Mutating a nanobody against a YbjN domain-containing protein

The target was a YbjN domain-containing protein from Pseudomonadota: MDSSDFIQVSDLRSLDKAIRKLGIEAIEGVENGVPVLTVTIGRTLFMATIHNQCLKLMYRLRESDQPGGVDFSNKWNMYNFMGTLIPFTDGYAMKHETLVSNGIVAGNLKDTLTCFAQSISKFQNEWFTLTT

The starting nanobody, numbered sequentially along its chain like the target, was: DVQLVESGGGLVQPGGSLRLSCAASGDISFLFAMGWYRQAPGKQRELVATINYNGLTKYADSVKGRFTISRDNAKNTVYLQMNSLRPEDTAVYYCNAIILRLGGDVYHYWGQGTLVTVSS

Folding the sequences together gives this model.
């Protein structure tokens, strides 16, 4: 797959095919009863799906009885743009959403996935520093 | 489940050195970080040093420059090189591991501890 190729990513099946052609590991999974792709890049694992003509990426970090920090999340969102951080009562979620209603350039799909994985790694390290 | 086994503790004179080891075994998904905490009698457990899978470290101020943490990812083992030991370093040293499970769940595990005594 050439990075300049323009591809249609309209549903989970076409997303799966595209991700695999980019050489990225993806397997079918379920999140809250909804079929998703579980994408692995390096040591990061996140979910990807197509909903309402949007590519949706989501990562969760869960730690029982450890609420996510609101101030930390606000600071993250001010200075980071590949992954919006959301505090929960048991940790954090990170999400990124982009329209793909008219397709996507293959290189941009790859960059979106790899940049989201990089944001997860950066977040994990900052979370580690905050909690230790 | 996950088990942590510490070794290398003992009695040493002030100014001496010891090397602690901690090996993790069991159901290890992603061993994100390992570290050492210590507890002296009558005191709260305190951080000594931690290291994550990328080599990012954190040290207590009281041990900076004297202690070095390192990690062998292939063996799931963390080491603490303790140099220029002082009587106030006397404590039970506990290994800690942070494991990230698939789906993002965080788990903390602790060893049973190894005693370090620094005394003439």
């Amino acid at each position: 797959m050439d990075s300049s190729d323009f591809i249609q990513v309209s549903d989970l099946r076409s997303l799966d095919k595209a991700i695999r052609k980019l050489g990225i590991e993806a397997i079918e999974g379920v999140e809250n009863g909804v079929p998703v792709l579980t994408v692995t890049i390096g040591r990061t694992l996140f979910m990807a799906t197509i909903h309402n003509q949007c590519l949706k990426l989501m990562y969760r970090l869960r730690e029982s009885d450890q609420p996510g920090g609101v101030d930390f999340s606000n600071k993250w969102n001010m200075y980071n743009f590949m992954g919006t951080l959301i505090p929960f009562t048991d940790g954090y979620a990170m999400k990124h959403e982009t329209l793909v209603s008219n397709g996507i350039v293959a290189g941009n799909l790859k960059d979106t996935l790899t940049c989201f994985a990089q944001s997860i790694s950066k977040f994990q390290n900052e979370w580690f520093t905050l909690t230790t | 489940d996950v088990q942590l086994v510490e070794s290398g503790g003992g009695l040493v004179q002030p100014g001496g050195s010891l090397r602690l080891s901690c090996a993790a075994s069991g159901d290890i998904s992603f061993l994100f970080a390992m570290g050492w905490y210590r507890q002296a009698p009558g005191k709260q457990r305190e951080l000594v040093a931690t290291i994550n899978y990328n080599g990012l470290t954190k040290y207590a101020d009281s041990v900076k420059g004297r202690f070095t943490i390192s990690r062998d990812n292939a063996k799931n083992t963390v080491y603490l090189q303790m140099n220029s030991l002082r009587p106030e370093d006397t404590a039970v040293y506990y290994c800690n591991a942070i494991i990230l499970r698939l789906g993002g769940d965080v788990y903390h595990y602790w060893g049973q501890g190894t005693l370090v005594t620094v005394s003439s």

All structures and binding changes here were predicted by computation, not observed in experiments.

Trial 1 changed Lys58 to Thr in CDR2 of the starting design, the initial template, and came out behind in the prediction. The lysine had rested against the target's last residue, Thr132, and hydrogen-bonded to its backbone. The variant could not be placed confidently on the target, but threonine was probably too short to keep that bond.

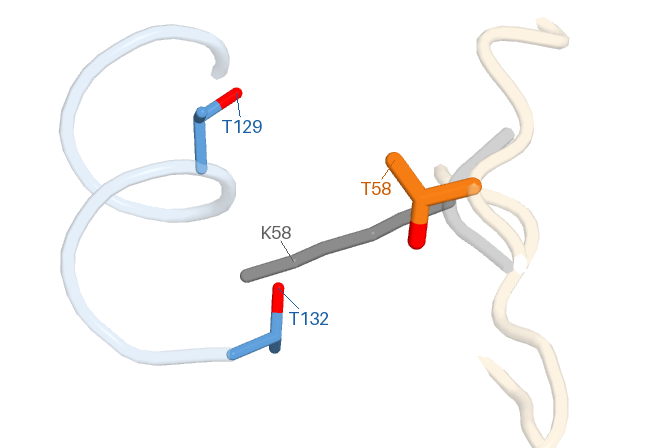
Lys58 to Thr, overlaid on the template's pose near target Thr129 and Thr132, with the old side chain gray, the new one orange and target residues blue. In every panel, a dashed line is a polar contact in that particular model; the text goes by what most predictions agree on, which may be fewer bonds.

Trial 2 combined Asn52 to Ser and Leu56 to Val in CDR2 with Val106 to Met in CDR3. Together they were predicted to diminish binding sharply. Asn52 had hydrogen-bonded to target Asn125 and touched Phe128, while Leu56 only grazed that helix. Val106 had nestled among target Leu61, Arg62, Glu63 and Trp127, pairing backbones with Arg62. No reliable pose emerged, and the loss could not be assigned to one mutation.

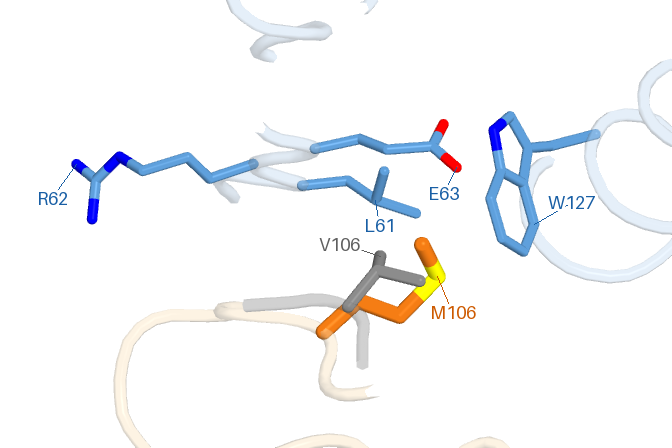
Val106 to Met, with target Leu61, Arg62, Glu63 and Trp127.

Trial 3, Phe32 to Leu in CDR1, was expected to hurt badly. The ring had lain against Gln124, Trp127 and Phe128 on the target's helix. The variant's placement was uncertain, but leucine is also hydrophobic, which suggested that this aromatic patch needed the size and flat face of a ring.

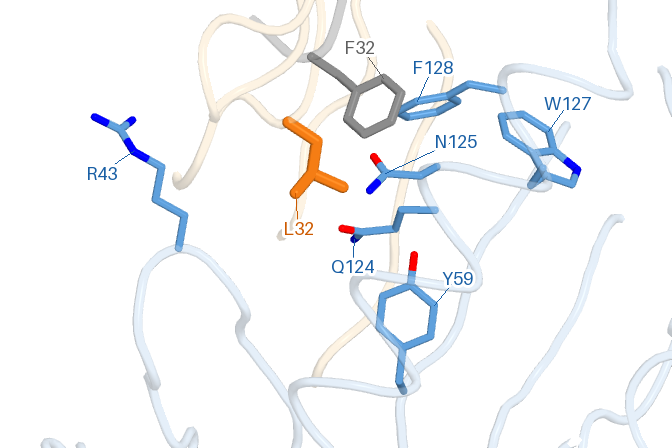
Phe32 to Leu, with target residues including Gln124, Trp127 and Phe128.

Trial 4 made three CDR2 mutations, Tyr53 to Trp, Leu56 to Met and Lys58 to Ser, and fell far behind in the prediction. Tyr53 had leaned on Arg43 in a target loop. With no dependable pose, the cause stayed open, although serine, like threonine earlier, lacked the reach of Lys58.

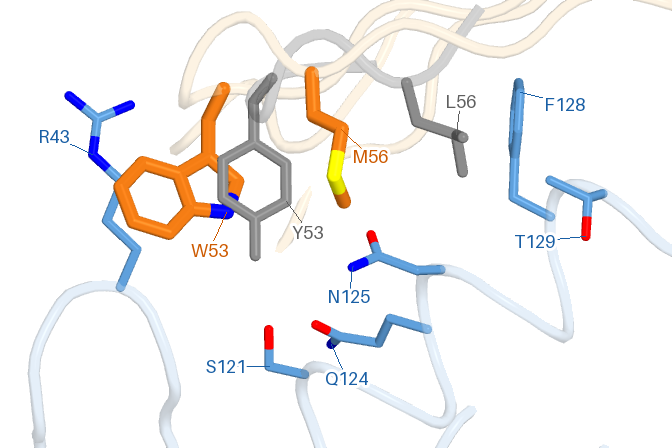
Tyr53 to Trp and Leu56 to Met, with target residues including Arg43, Asn125 and Phe128.

In trial 5, Asn52 to Arg was predicted to diminish binding greatly, and left the binding mode unresolved. A long, charged side chain presumably could not fit where the compact amide had met both Asn125 and Phe128 of the target.

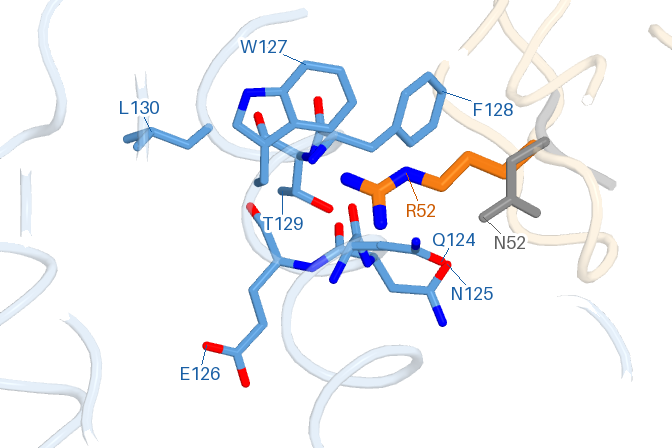
Asn52 to Arg, overlaid on the template's pose beside target residues Gln124 to Leu130.

Trial 6 introduced Thr50 to Trp, Asn54 to Leu and Leu56 to Tyr, all in CDR2, and the set was expected to hurt considerably. Thr50 had sat against target Phe128, and Asn54 had only brushed Asn125. Larger side chains may have crowded the helix, but no trustworthy complex was available to show it.

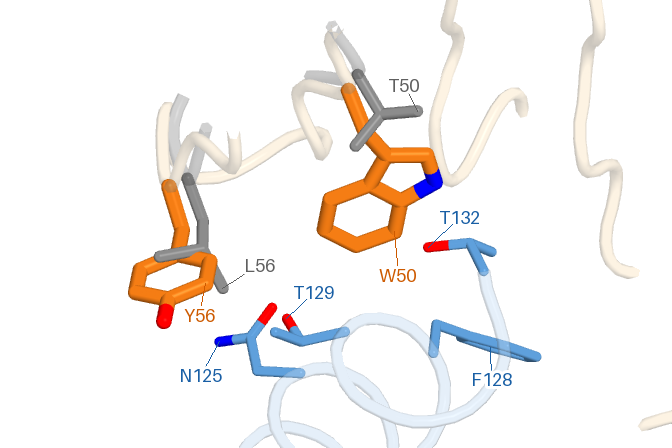
Thr50 to Trp and Leu56 to Tyr, with target Asn125, Phe128, Thr129 and Thr132.

Trial 7 changed only Leu56 to Arg and came out far behind in the prediction, without a convincing pose. The leucine's faint contact with target Asn125, Phe128 and Thr129 hardly explained so large a loss. Possibly arginine's length and charge were unwelcome so near the phenyl ring.

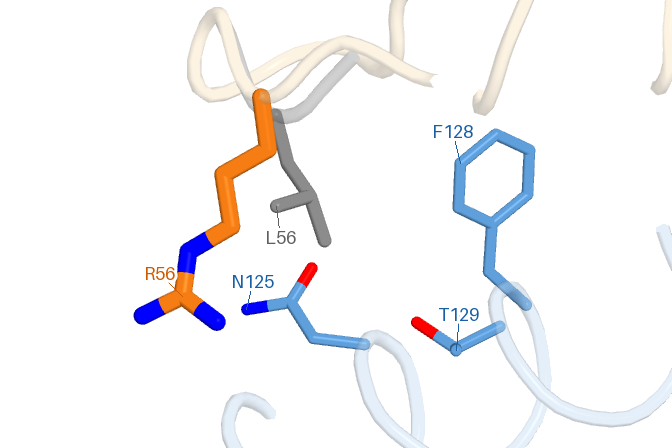
Leu56 to Arg, overlaid on the template's pose near target Asn125, Phe128 and Thr129.

Trial 8 joined Phe32 to Leu and Leu56 to Met with Gly104 to Ala in CDR3. Predicted binding dropped steeply, and the pose was again unreliable. Gly104 had formed a backbone hydrogen bond with Arg62 on a target strand. Since the Phe32 mutation had caused a large loss alone, little could be learned about the alanine.

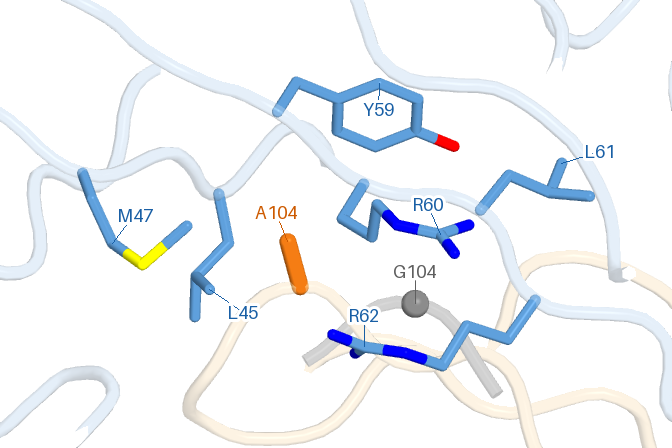
Gly104 to Ala, with target Leu45, Met47 and Tyr59 to Arg62.

Asn52 to Tyr, in trial 9, was expected to hurt severely and gave no clear binding mode. Serine, arginine and tyrosine had now all appeared here in poorly scoring variants, the last two alone. Asparagine's particular length and hydrogen bonding seemed to suit the space beside target Asn125.

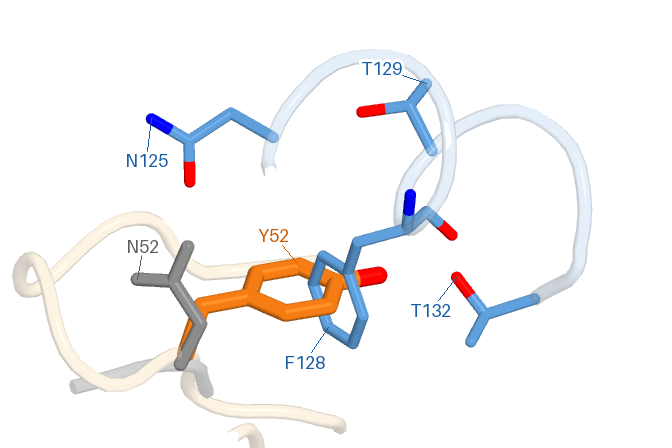
Asn52 to Tyr, overlaid on the template's pose near target Asn125, Phe128, Thr129 and Thr132.

Trial 10 brought together Phe32 to Gln, Leu56 to Met and Gly104 to Val, and finished far behind in the prediction. No pose could be trusted. Polar glutamine was a doubtful substitute for a ring against target Trp127 and Phe128, and valine restricts the backbone more than glycine, but neither effect was isolated.

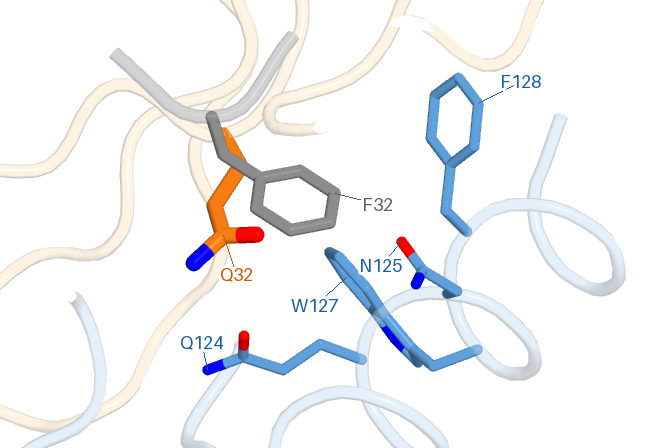
Phe32 to Gln, overlaid on the template's pose near target Gln124, Asn125, Trp127 and Phe128.

Trial 11, Phe30 to Arg in CDR1, was predicted to boost binding. The phenylalanine had lain on target Arg43, whereas the arginine reached Leu45 on the adjoining strand. Elsewhere, binder Leu31 gained a backbone hydrogen bond to Arg43, Asn54 bonded to Asn125 and framework Leu47 touched Thr132, while Val106 lost its packing against Arg62. The flexible side chain may have let the nanobody settle more favorably. This variant became the template.

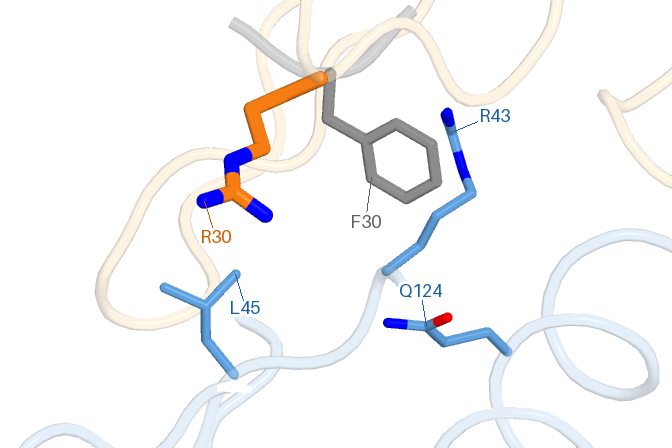
Phe30 to Arg, with target Arg43, Leu45 and Gln124.

Trial 12 changed Leu102 to Phe in CDR3 and came out ahead in the prediction. The leucine had packed against target Leu45, yet the new ring scarcely reached it, and binder Arg30 lost its own contact there. The contacts did not account for the gain. Phe102 was carried forward.

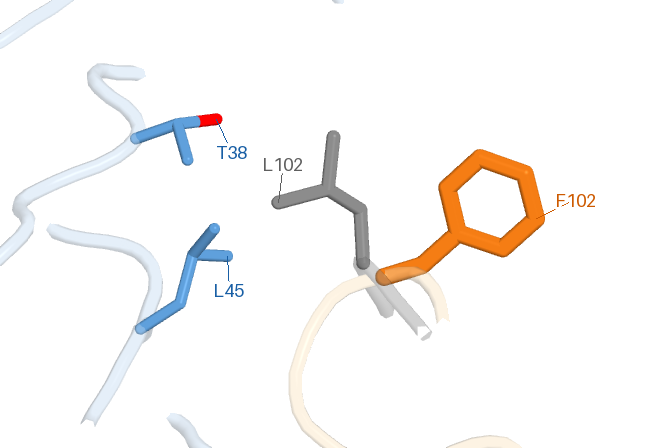
Leu102 to Phe, with target Thr38 and Leu45.

In trial 13, Ile98 to Leu in CDR3 left predicted binding essentially unchanged. Isoleucine had no consistent target contact in this template, and leucine reached Trp127. However, hydrogen bonds from binder Arg30 to the target's Arg43 backbone and from binder His108 to Glu63 disappeared, perhaps offsetting that gain. The template stayed as it was.

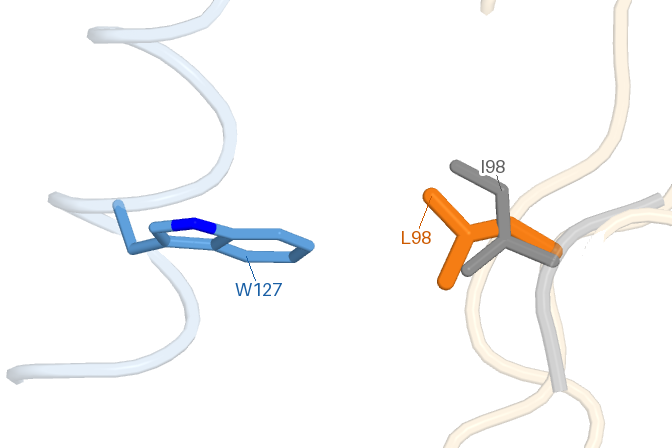
Ile98 to Leu, with target Trp127.

Tyr53 to Thr, in trial 14, was expected to hurt. Tyrosine had packed along target Arg43, and threonine made only glancing contact. The arginine's hydrocarbon stem apparently needed more nonpolar surface than threonine offered, and the mutation was dropped.

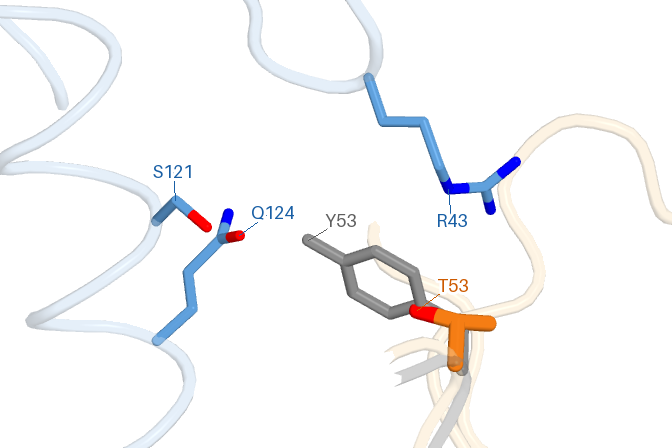
Tyr53 to Thr, with target Arg43, Ser121 and Gln124.

Trial 15 combined Tyr53 to Ile, Ile98 to Leu and Gly103 to Leu, which together were predicted to boost binding. Ile53 kept the packing on target Arg43, and Leu98 again met Trp127. In CDR3, Gly103 had offered a backbone hydrogen bond to target Tyr59, whereas Leu103 spread across Leu45, Phe46, Met47 and Tyr59. Binder Leu100 lost contact with Trp127, and His108 lost its bond to Glu63. Covering the hydrophobic strand surface was a plausible source of the gain, though Leu103 was never tested alone. All three mutations entered the template.

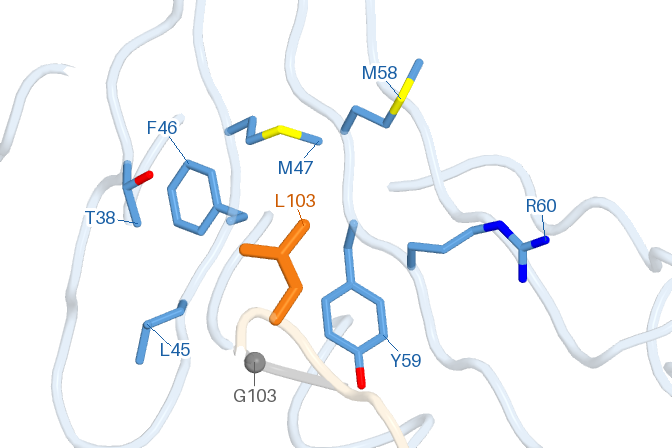
Gly103 to Leu, with target residues including Leu45, Phe46, Met47 and Tyr59.

Trial 16 made Asn54 to Ser, Leu56 to Ile and, in CDR3, Leu100 to Ile, and came out behind in the prediction. Each replacement kept its predecessor's target partners: Ser54 bonded to Asn125, Ile56 packed on Asn125 and Phe128, and Ile100 met Gln124. Farther off, binder Phe102 reached Leu45, Leu103 gained a backbone bond to Arg62 and His108 regained Glu63. But Leu103 came away from Leu45, Phe46 and Met47, a loss that may have outweighed those gains. The template was retained.

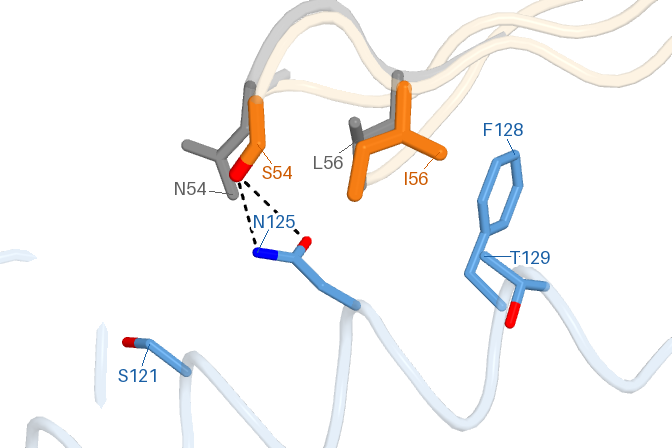
Leu56 to Ile and Asn54 to Ser, with target Ser121, Asn125, Phe128 and Thr129.

Trial 17 changed Leu56 to Ile alone and came out level in the prediction, so it was not adopted. Both isomers lay against target Asn125 and Phe128, which seemed to accept either compact hydrophobic shape. The preceding loss therefore more likely involved Ser54, Ile100 or the combination.

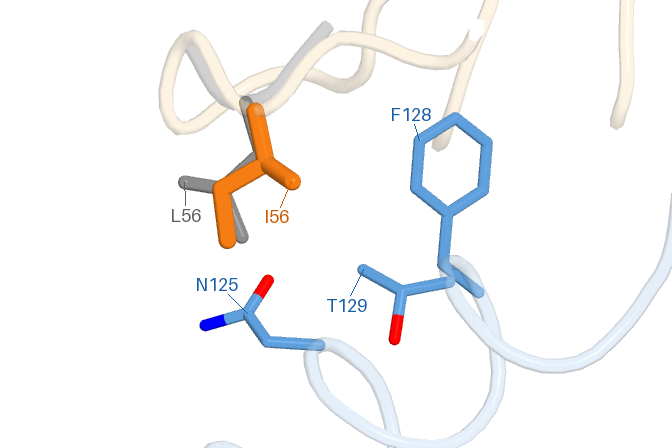
Leu56 to Ile, with target Asn125, Phe128 and Thr129.

The best design overall came from trial 15 and carried Arg30, Ile53, Leu98, Phe102 and Leu103. It had a confidently modelled interface and came out far ahead of the start in the prediction. Its sequence was: DVQLVESGGGLVQPGGSLRLSCAASGDISRLFAMGWYRQAPGKQRELVATININGLTKYADSVKGRFTISRDNAKNTVYLQMNSLRPEDTAVYYCNALILRFLGDVYHYWGQGTLVTVSS

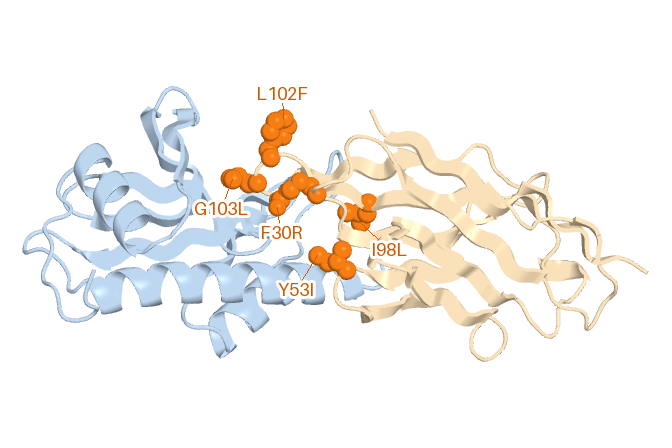
The final complex, with the target pale blue, the nanobody pale orange and side chains that differ from the start as orange spheres.

The predictions favored a binder that covered both the target's helix, around Gln124, Asn125, Trp127 and Phe128, and the neighboring strands. Against the helix, they favored an aromatic ring at binder position 32, asparagine at 52, leucine or isoleucine at 56 and a long lysine at 58, which in the final model bonded to the Phe128 backbone. Ala33, Thr50, Asn54, Leu98 and Leu100 completed that face. Near target Arg43 and Leu45, the preferred binder residues were arginine at 30 and a substantial nonpolar side chain such as tyrosine or isoleucine at 53. Phenylalanine was favored at 102 for reasons that remained unclear.

On the strands, the best model placed binder Leu103 over the hydrophobic patch of Leu45, Phe46, Met47 and Tyr59. Binder Gly104 and Val106 paired backbones with target Arg62, and Asp105 formed a salt bridge with it. The predictions argued against removing the ring at binder position 32, putting bulky residues at 52 or arginine at 56, and shortening 53 or 58 to threonine.